Side-chain recognition between a minibinder and an AraC effector-binding domain

The target was an AraC effector-binding domain-containing protein from the Terrabacteria group, or possibly one domain of it: MTVVTVKFVEPTPTAVVAAVATWAEFPKMWGPMLDSVWSFLRGDAPVGLYKRGHNIMLYKDDVPNVEVGVEVSGSFEPAGHVVASTLPGGLVATASHTGPIAQIGNTHQAVCEWSQANGYRMAGPRWEIYGDPDPSTNHFDVGVFWALVAP

The starting design was a helical minibinder of 72 residues: MDKGFEEFLNNSEGKATIRLWILFPYYKRNGVSKEAFKKLFIQLIKDLKKEDPDIDVEELYELLEEILEYYD

Folding the sequences together gives this model.
Amino acid sequence: MTVVTVKFVEPTPTAVVAAVATWAEFPKMWGPMLDSVWSFLRGDAPVGLYKRGHNIMLYKDDVPNVEVGVEVSGSFEPAGHVVASTLPGGLVATASHTGPIAQIGNTHQAVCEWSQANGYRMAGPRWEIYGDPDPSTNHFDVGVFWALVAP
Amino acid sequence: MDKGFEEFLNNSEGKATIRLWILFPYYKRNGVSKEAFKKLFIQLIKDLKKEDPDIDVEELYELLEEILEYYD
Repeated sequence: MTVVTVKFVEPTPTAVVAAVATWAEFPKMWGPMLDSVWSFLRGDAPVGLYKRGHNIMLYKDDVPNVEVGVEVSGSFEPAGHVVASTLPGGLVATASHTGPIAQIGNTHQAVCEWSQANGYRMAGPRWEIYGDPDPSTNHFDVGVFWALVAP
Repeated sequence: MDKGFEEFLNNSEGKATIRLWILFPYYKRNGVSKEAFKKLFIQLIKDLKKEDPDIDVEELYELLEEILEYYD
């Protein structure tokens, strides 16, 4: 059973590559986008920018306009295609996905269905925050977030 | 929910790549040797191919080589 929670969140600083994609192209795009961010974080990034940040995928709309990257501790100057950005703040519906990654769509669907059943409207942006794996199983939690239209 | 987004979320190749990228920072942070990580990553690629025969394993092996250049 997926537990959906509504709460206010603060904007989260990120280091990302942003793109306008199609759903057909995006499966092959996001890997290289994430690699670019990690290359920056391992090399040219200010000391301490990445501390315990998680990988994120942000879908800003249904085009989609996307951002792929890592949570960071603050702002920085752009480096090549890597730019400072944020995960949205404000009212969100959120759930934790603890099953196989192949089933993450079920969690997204559950958030949308619960939100509608409880009178909320989705604002468009939604994102995933990838937690650390359990060393014994390589199982890990993914935080699923959907921005809600403010009342 | 948007049909394109739903279809993307069900794409097994995309999810395999997410899994591999999520594991890299974890193994680096926990002191896993470069050689041990390489063996684990290769085993993950083989396991993913069994689950989804259409996966482009060459792309994943290329990614592994790039990650290993930055491992230390």

The site was rich in aromatic residues. The binder's first helix lay against target Trp23, Tyr59 and His108, while its second ran past Trp30, Tyr130 and Trp38 and met the loop spanning Asp132 to Phe140. All structures and binding outcomes described here were computed, and none was measured.

The first mutant, Phe8→Asp/Ile18→Val/Tyr26→Arg, was predicted to be severely damaging relative to the starting design. No reliable binding geometry emerged. Phe8 had rested against target Trp23, Phe26, Pro27 and Tyr59, Ile18 against Trp30 and Tyr130, and Tyr26 against Pro133. Placing a carboxylate among the rings around position 8 was probably costly, although the substitutions were not separated.

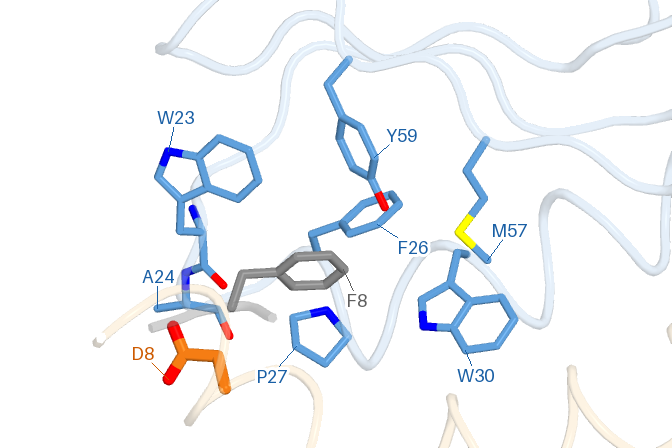
Phe8→Asp near target Trp23, Phe26, Pro27 and Tyr59, with the old side chain gray, the new one orange and target residues blue. Here and below, any dashes link polar atoms that lie close in one sampled model; the text goes by what most predictions agree on, which may be fewer bonds.

With Leu9→Val/Pro25→Phe, the modelled interface improved greatly. Val9, in the first helix, kept the leucine's contacts with target Gly105 and His108. In the second helix, Pro25 had reached only Trp38, whereas Phe25 also covered Leu34 and Asp35. Broader packing and the removal of a helical proline could both have helped, outweighing the loss of a hydrogen bond from binder Asp2 to target Trp23. This mutant became the current lead.

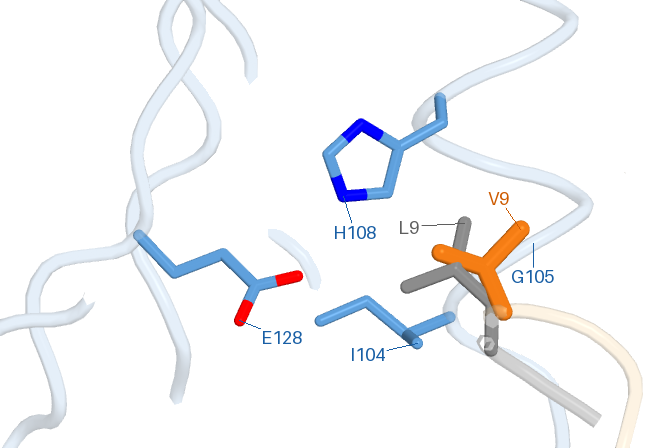
Leu9→Val beside target Gly105 and His108.

Met1→Tyr/Phe5→Leu was expected to reduce affinity sharply. The binder's N-terminal methionine had touched target His108, Gln109, Cys112 and Trp146, but tyrosine retained only Gln109. Leu5 still met Trp23, Tyr59 and His108, yet fell short of Arg126 and Trp146. Both positions thus lost Trp146, and a new salt bridge from binder Asp2 to target Arg126 evidently did not compensate.

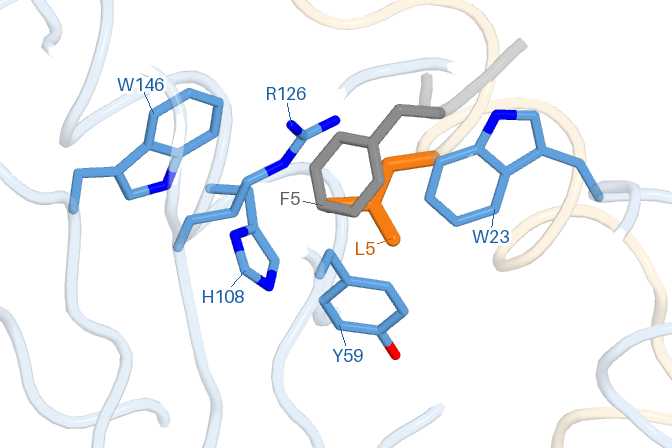
Phe5→Leu among target Trp23, Tyr59, His108, Arg126 and Trp146.

For Ile18→Tyr/Tyr26→Met, the prediction was heavily damaging. Tyr18 kept target Trp30, reached Met57 and hydrogen-bonded to Tyr59, but gave up Tyr130. Met26 kept Pro133 and added Phe140. These contacts did not readily explain the result, though the ring may have been too bulky for position 18.

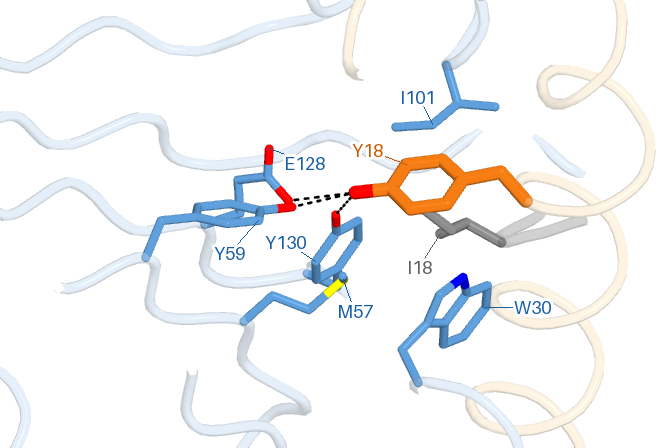
Ile18→Tyr near target Trp30, Met57, Tyr59 and Tyr130.

The modelled interface deteriorated markedly with Phe8→Leu/Ile18→Glu. The binder shifted, and Leu8 merely grazed target Pro27, abandoning the aromatic cluster that phenylalanine had engaged. Glu18 stayed against Trp30 but lost Tyr130. A smaller side chain at one hydrophobic patch and a charge at the other were both plausible causes.

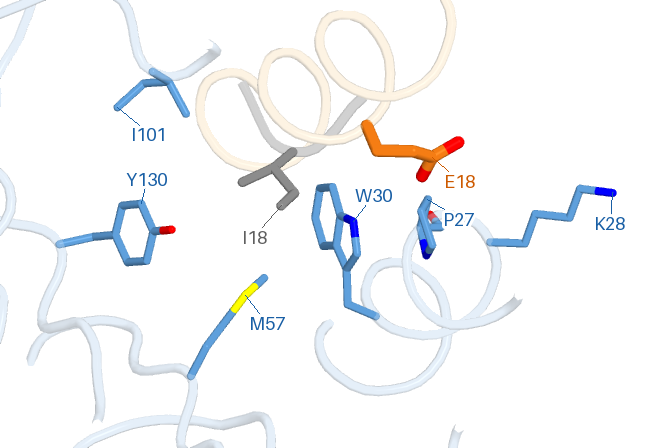
Ile18→Glu near target Trp30 and Tyr130.

Asp2→Val/Leu23→Glu/Arg29→Asn was expected to lower affinity substantially. Val2 removed a like-charge pairing with target Asp62, which in principle was helpful. However, Asn29 kept only Trp38, losing the arginine's salt bridge to Asp132 and hydrogen bond to Tyr50. Glu23 held Pro133 but lost Asn138, whose hydrogen bond with binder Tyr27 gave way to bonds with binder Arg19. Exchanging a positive charge for a negative one near this acidic target loop may have been the main cost.

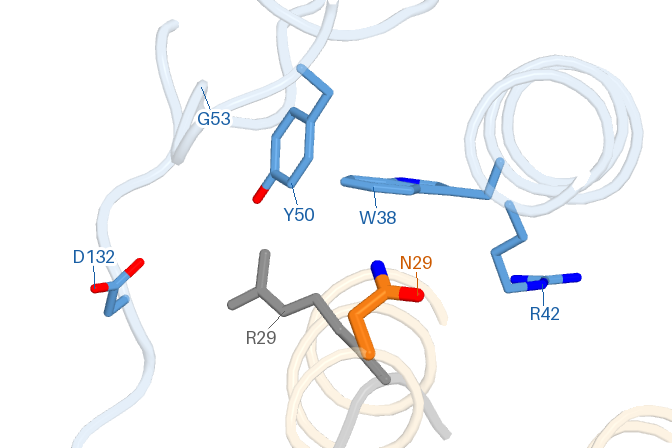
Arg29→Asn near target Trp38, Tyr50 and Asp132.

Phe5→His/Tyr26→Val was predicted to be highly damaging. The binder could not be placed with confidence. Histidine offered a smaller, more polar ring to the pocket lined by target Trp23, Tyr59 and Trp146, while valine, which suits helices poorly, replaced the ring that had lain on Pro133. Either could have contributed.

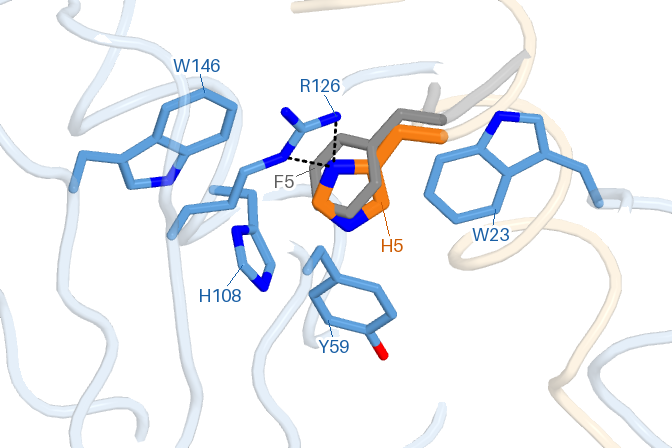
Phe5→His among target Trp23, Tyr59, His108 and Trp146.

A large loss of affinity was expected from Phe5→Asn/Leu23→Val. Again the complex had no dependable arrangement. Leu23 had contacted target Pro133 and Asn138, which valine might have struggled to reach. Taken with the leucine and histidine mutants, the result suggested that position 5 needed a large nonpolar ring, although each had carried another substitution.

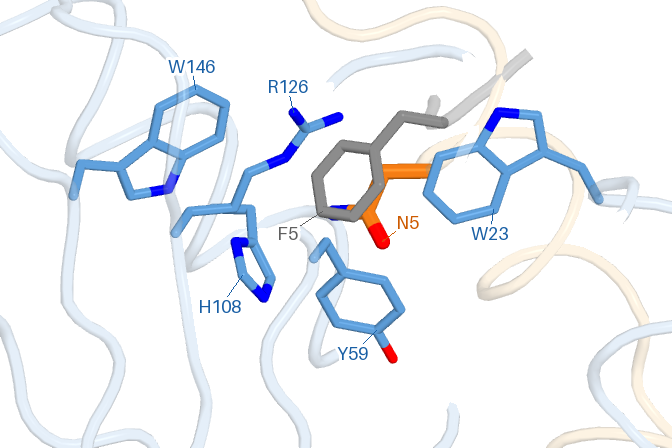
Phe5→Asn near target Trp23, Tyr59, Arg126 and Trp146.

Under Ile22→Val/Leu44→Lys, the modelled interface deteriorated greatly. Val22, in the second helix and just one carbon smaller, retained target Tyr130 and Phe140 but lost Trp30 and Asn55. In the third helix, Lys44 hydrogen-bonded to Asn138, which leucine had only brushed. A gap at position 22 was a likely explanation, though lysine might also have disturbed the binder's own packing.

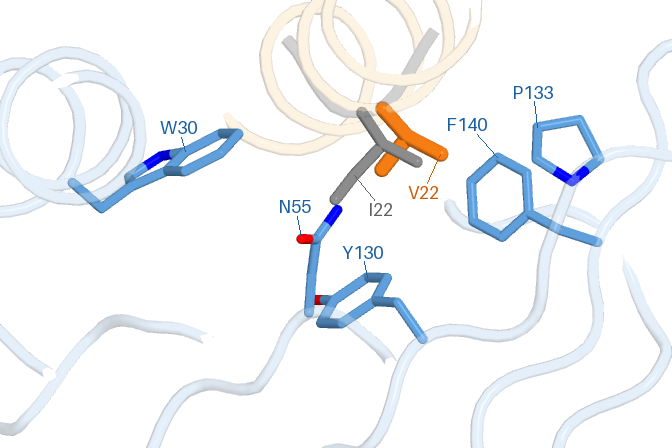
Ile22→Val among target Trp30, Asn55, Tyr130 and Phe140.

Arg19→Pro/Ile22→Gln was predicted to be very damaging. Gln22 formed a hydrogen bond to target Asn55 but, like valine, lost Trp30. Pro19 kept Ile101 and lost the arginine's contact with Phe140. Proline may have strained the second helix, and a polar amide was probably a poor match for the aromatic surroundings of position 22.

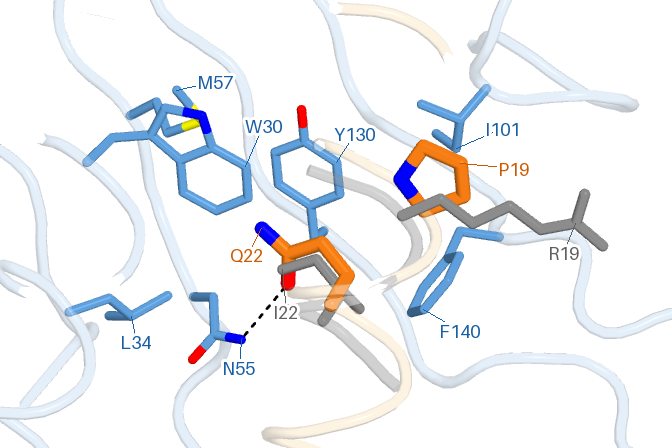
Arg19→Pro/Ile22→Gln near target Trp30, Asn55, Ile101 and Phe140.

Gly14→Ile/Lys15→Gln was expected to enhance affinity. Early in the second helix, Ile14 settled against target Pro27, which glycine had scarcely reached. Gln15 preserved the lysine's contacts with Ile101, Ala102 and Ile104, and a backbone hydrogen bond appeared between binder Val9 and target Gly105. Added nonpolar contact and the replacement of a flexible glycine were reasonable explanations. The current lead now included both substitutions.

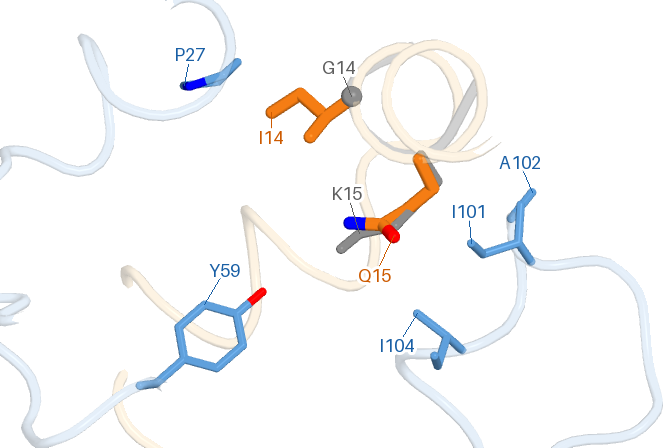
Gly14→Ile/Lys15→Gln beside target Pro27, Ile101, Ala102 and Ile104.

The mutant Ile18→Val/Phe37→Ile/Asp47→Lys was predicted to be advantageous. Val18 kept target Trp30 and Tyr130 and added Ile101, perhaps because the smaller side chain seated more closely. Positions 37 and 47, in the third helix, had no persistent target contact before or after, but may have acted indirectly, since binder Leu40 now met target Asn138. All three entered the current lead. In retrospect, Val18 was unlikely to have been the first mutant's main problem.

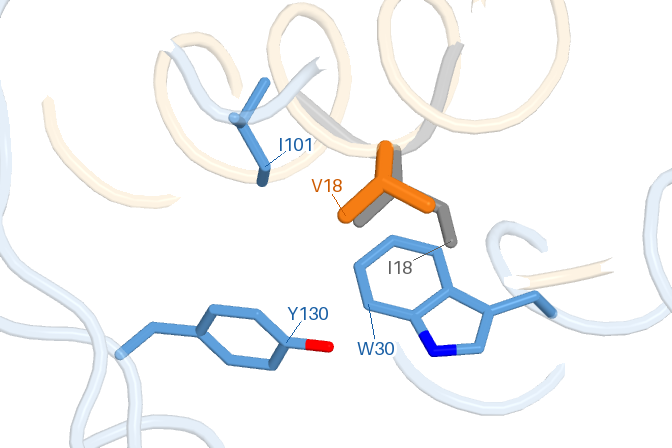
Ile18→Val among target Trp30, Ile101 and Tyr130.

With Arg19→Ser/Lys38→Arg/Tyr70→Phe, affinity was expected to fall. Ser19 retained target Phe140 but lost Ile101, and binder Leu23, Tyr27 and Leu40 all lost Asn138. Position 38 remained without steady target contact, and Phe70, in the fourth helix, lay on Pro32 and Asp35 as tyrosine had. Shortening residue 19 was therefore the likeliest cause.

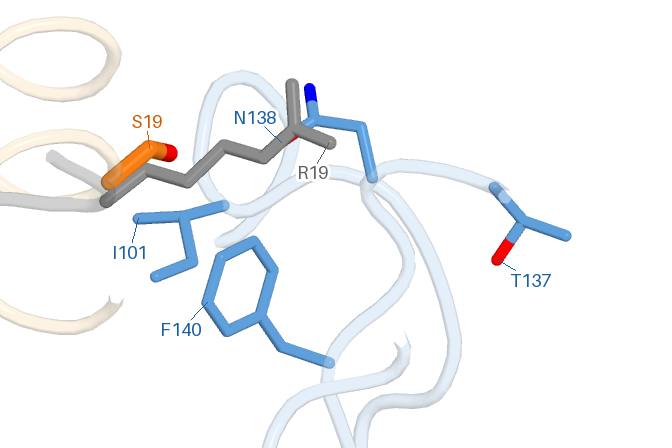
Arg19→Ser near target Ile101, Asn138 and Phe140.

Val9→Leu/Val18→Ile/Phe25→Pro, which restored three starting residues, was predicted to be strongly damaging. Leu9 still touched target Gly105 and His108 but lacked the backbone hydrogen bond. Ile18 lost Ile101, and Pro25 withdrew from Leu34 and Asp35, keeping only Trp38. This supported the value of the three replacements as a group, without ranking them.

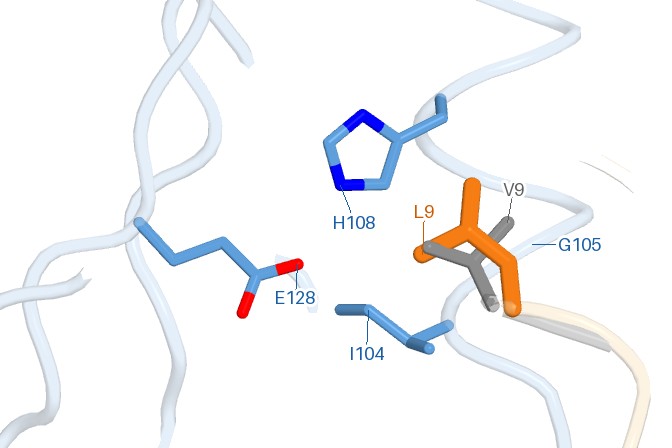
Val9→Leu beside target Gly105 and His108.

Gln15→Glu/Arg19→Tyr was predicted to be tolerated, with no clear gain. Glu15 kept the contacts with target Ile101, Ala102 and Ile104. Tyr19 spanned Ile101 and Phe140, as arginine had, and added a hydrogen bond to the Asn138 backbone. Set against the proline and serine mutants, this suggested that reach mattered more than charge at position 19. The current lead was retained.

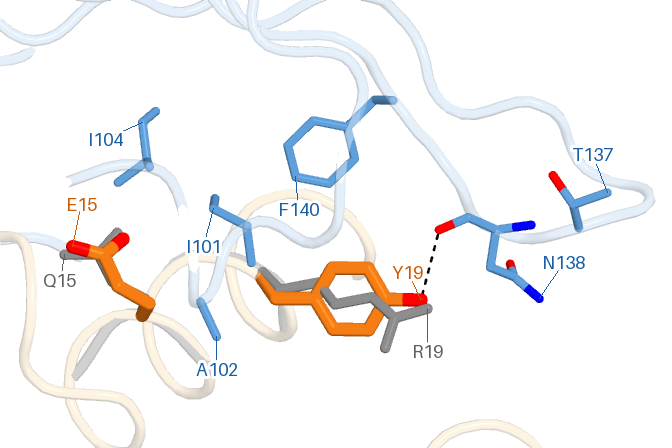
Gln15→Glu/Arg19→Tyr near target Ile101, Ala102, Asn138 and Phe140.

The modelled interface was essentially as good after Tyr70→Phe/Asp72→Asn as before. Phe70 again rested on target Pro32 and Asp35, implying that the hydroxyl was dispensable. At the binder's C-terminus, Asn72 only skimmed Arg42, where aspartate had made no lasting contact. Neither substitution was carried forward.

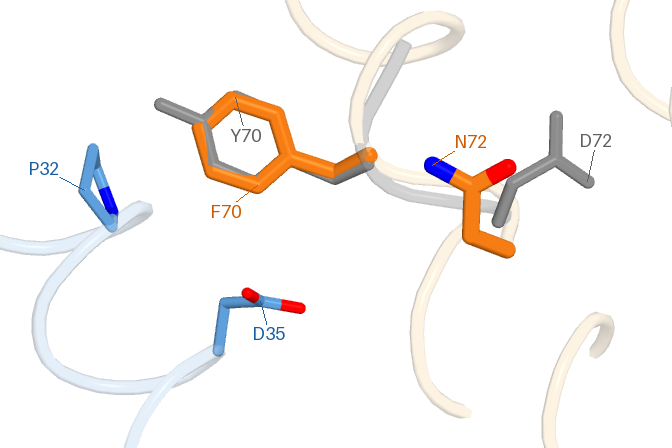
Tyr70→Phe/Asp72→Asn, shown with target Pro32 and Asp35.

The best design overall combined Leu9→Val/Gly14→Ile/Lys15→Gln/Ile18→Val/Pro25→Phe/Phe37→Ile/Asp47→Lys. Its interface was modelled with confidence and was predicted to be far better than that of the starting design.

Its sequence was: MDKGFEEFVNNSEIQATVRLWILFFYYKRNGVSKEAIKKLFIQLIKKLKKEDPDIDVEELYELLEEILEYYD

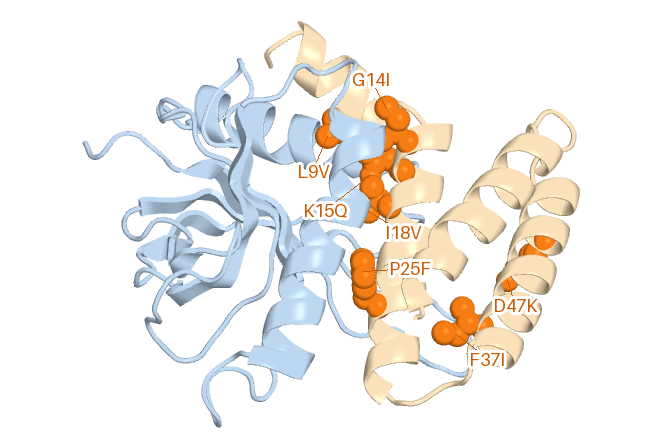
The final complex, with the target pale blue, the binder pale orange and side chains that differ from the start as orange spheres.

Because substitutions came in groups, the preferences of individual positions remained inferences. Along the binder's first helix, the predictions favored phenylalanine at positions 5 and 8 against the target's aromatic cluster, flanked by Met1 and Val9. Along the second, they favored Ile14 on target Pro27, a small aliphatic residue at 18, isoleucine at 22 to reach both Trp30 and Phe140, and Phe25 over Leu34 and Trp38. They also favored a long side chain at 19 and keeping Leu23, Tyr26 and Arg29 against the Asp132 loop, while positions 15, 70 and 72 accepted conservative changes. They disfavored shrinking the aromatic anchors, placing polar or charged groups at 5, 8, 18 or 22, and putting proline at 19 or 25. New hydrogen bonds did not rescue mutants that had given up packing against the target's rings.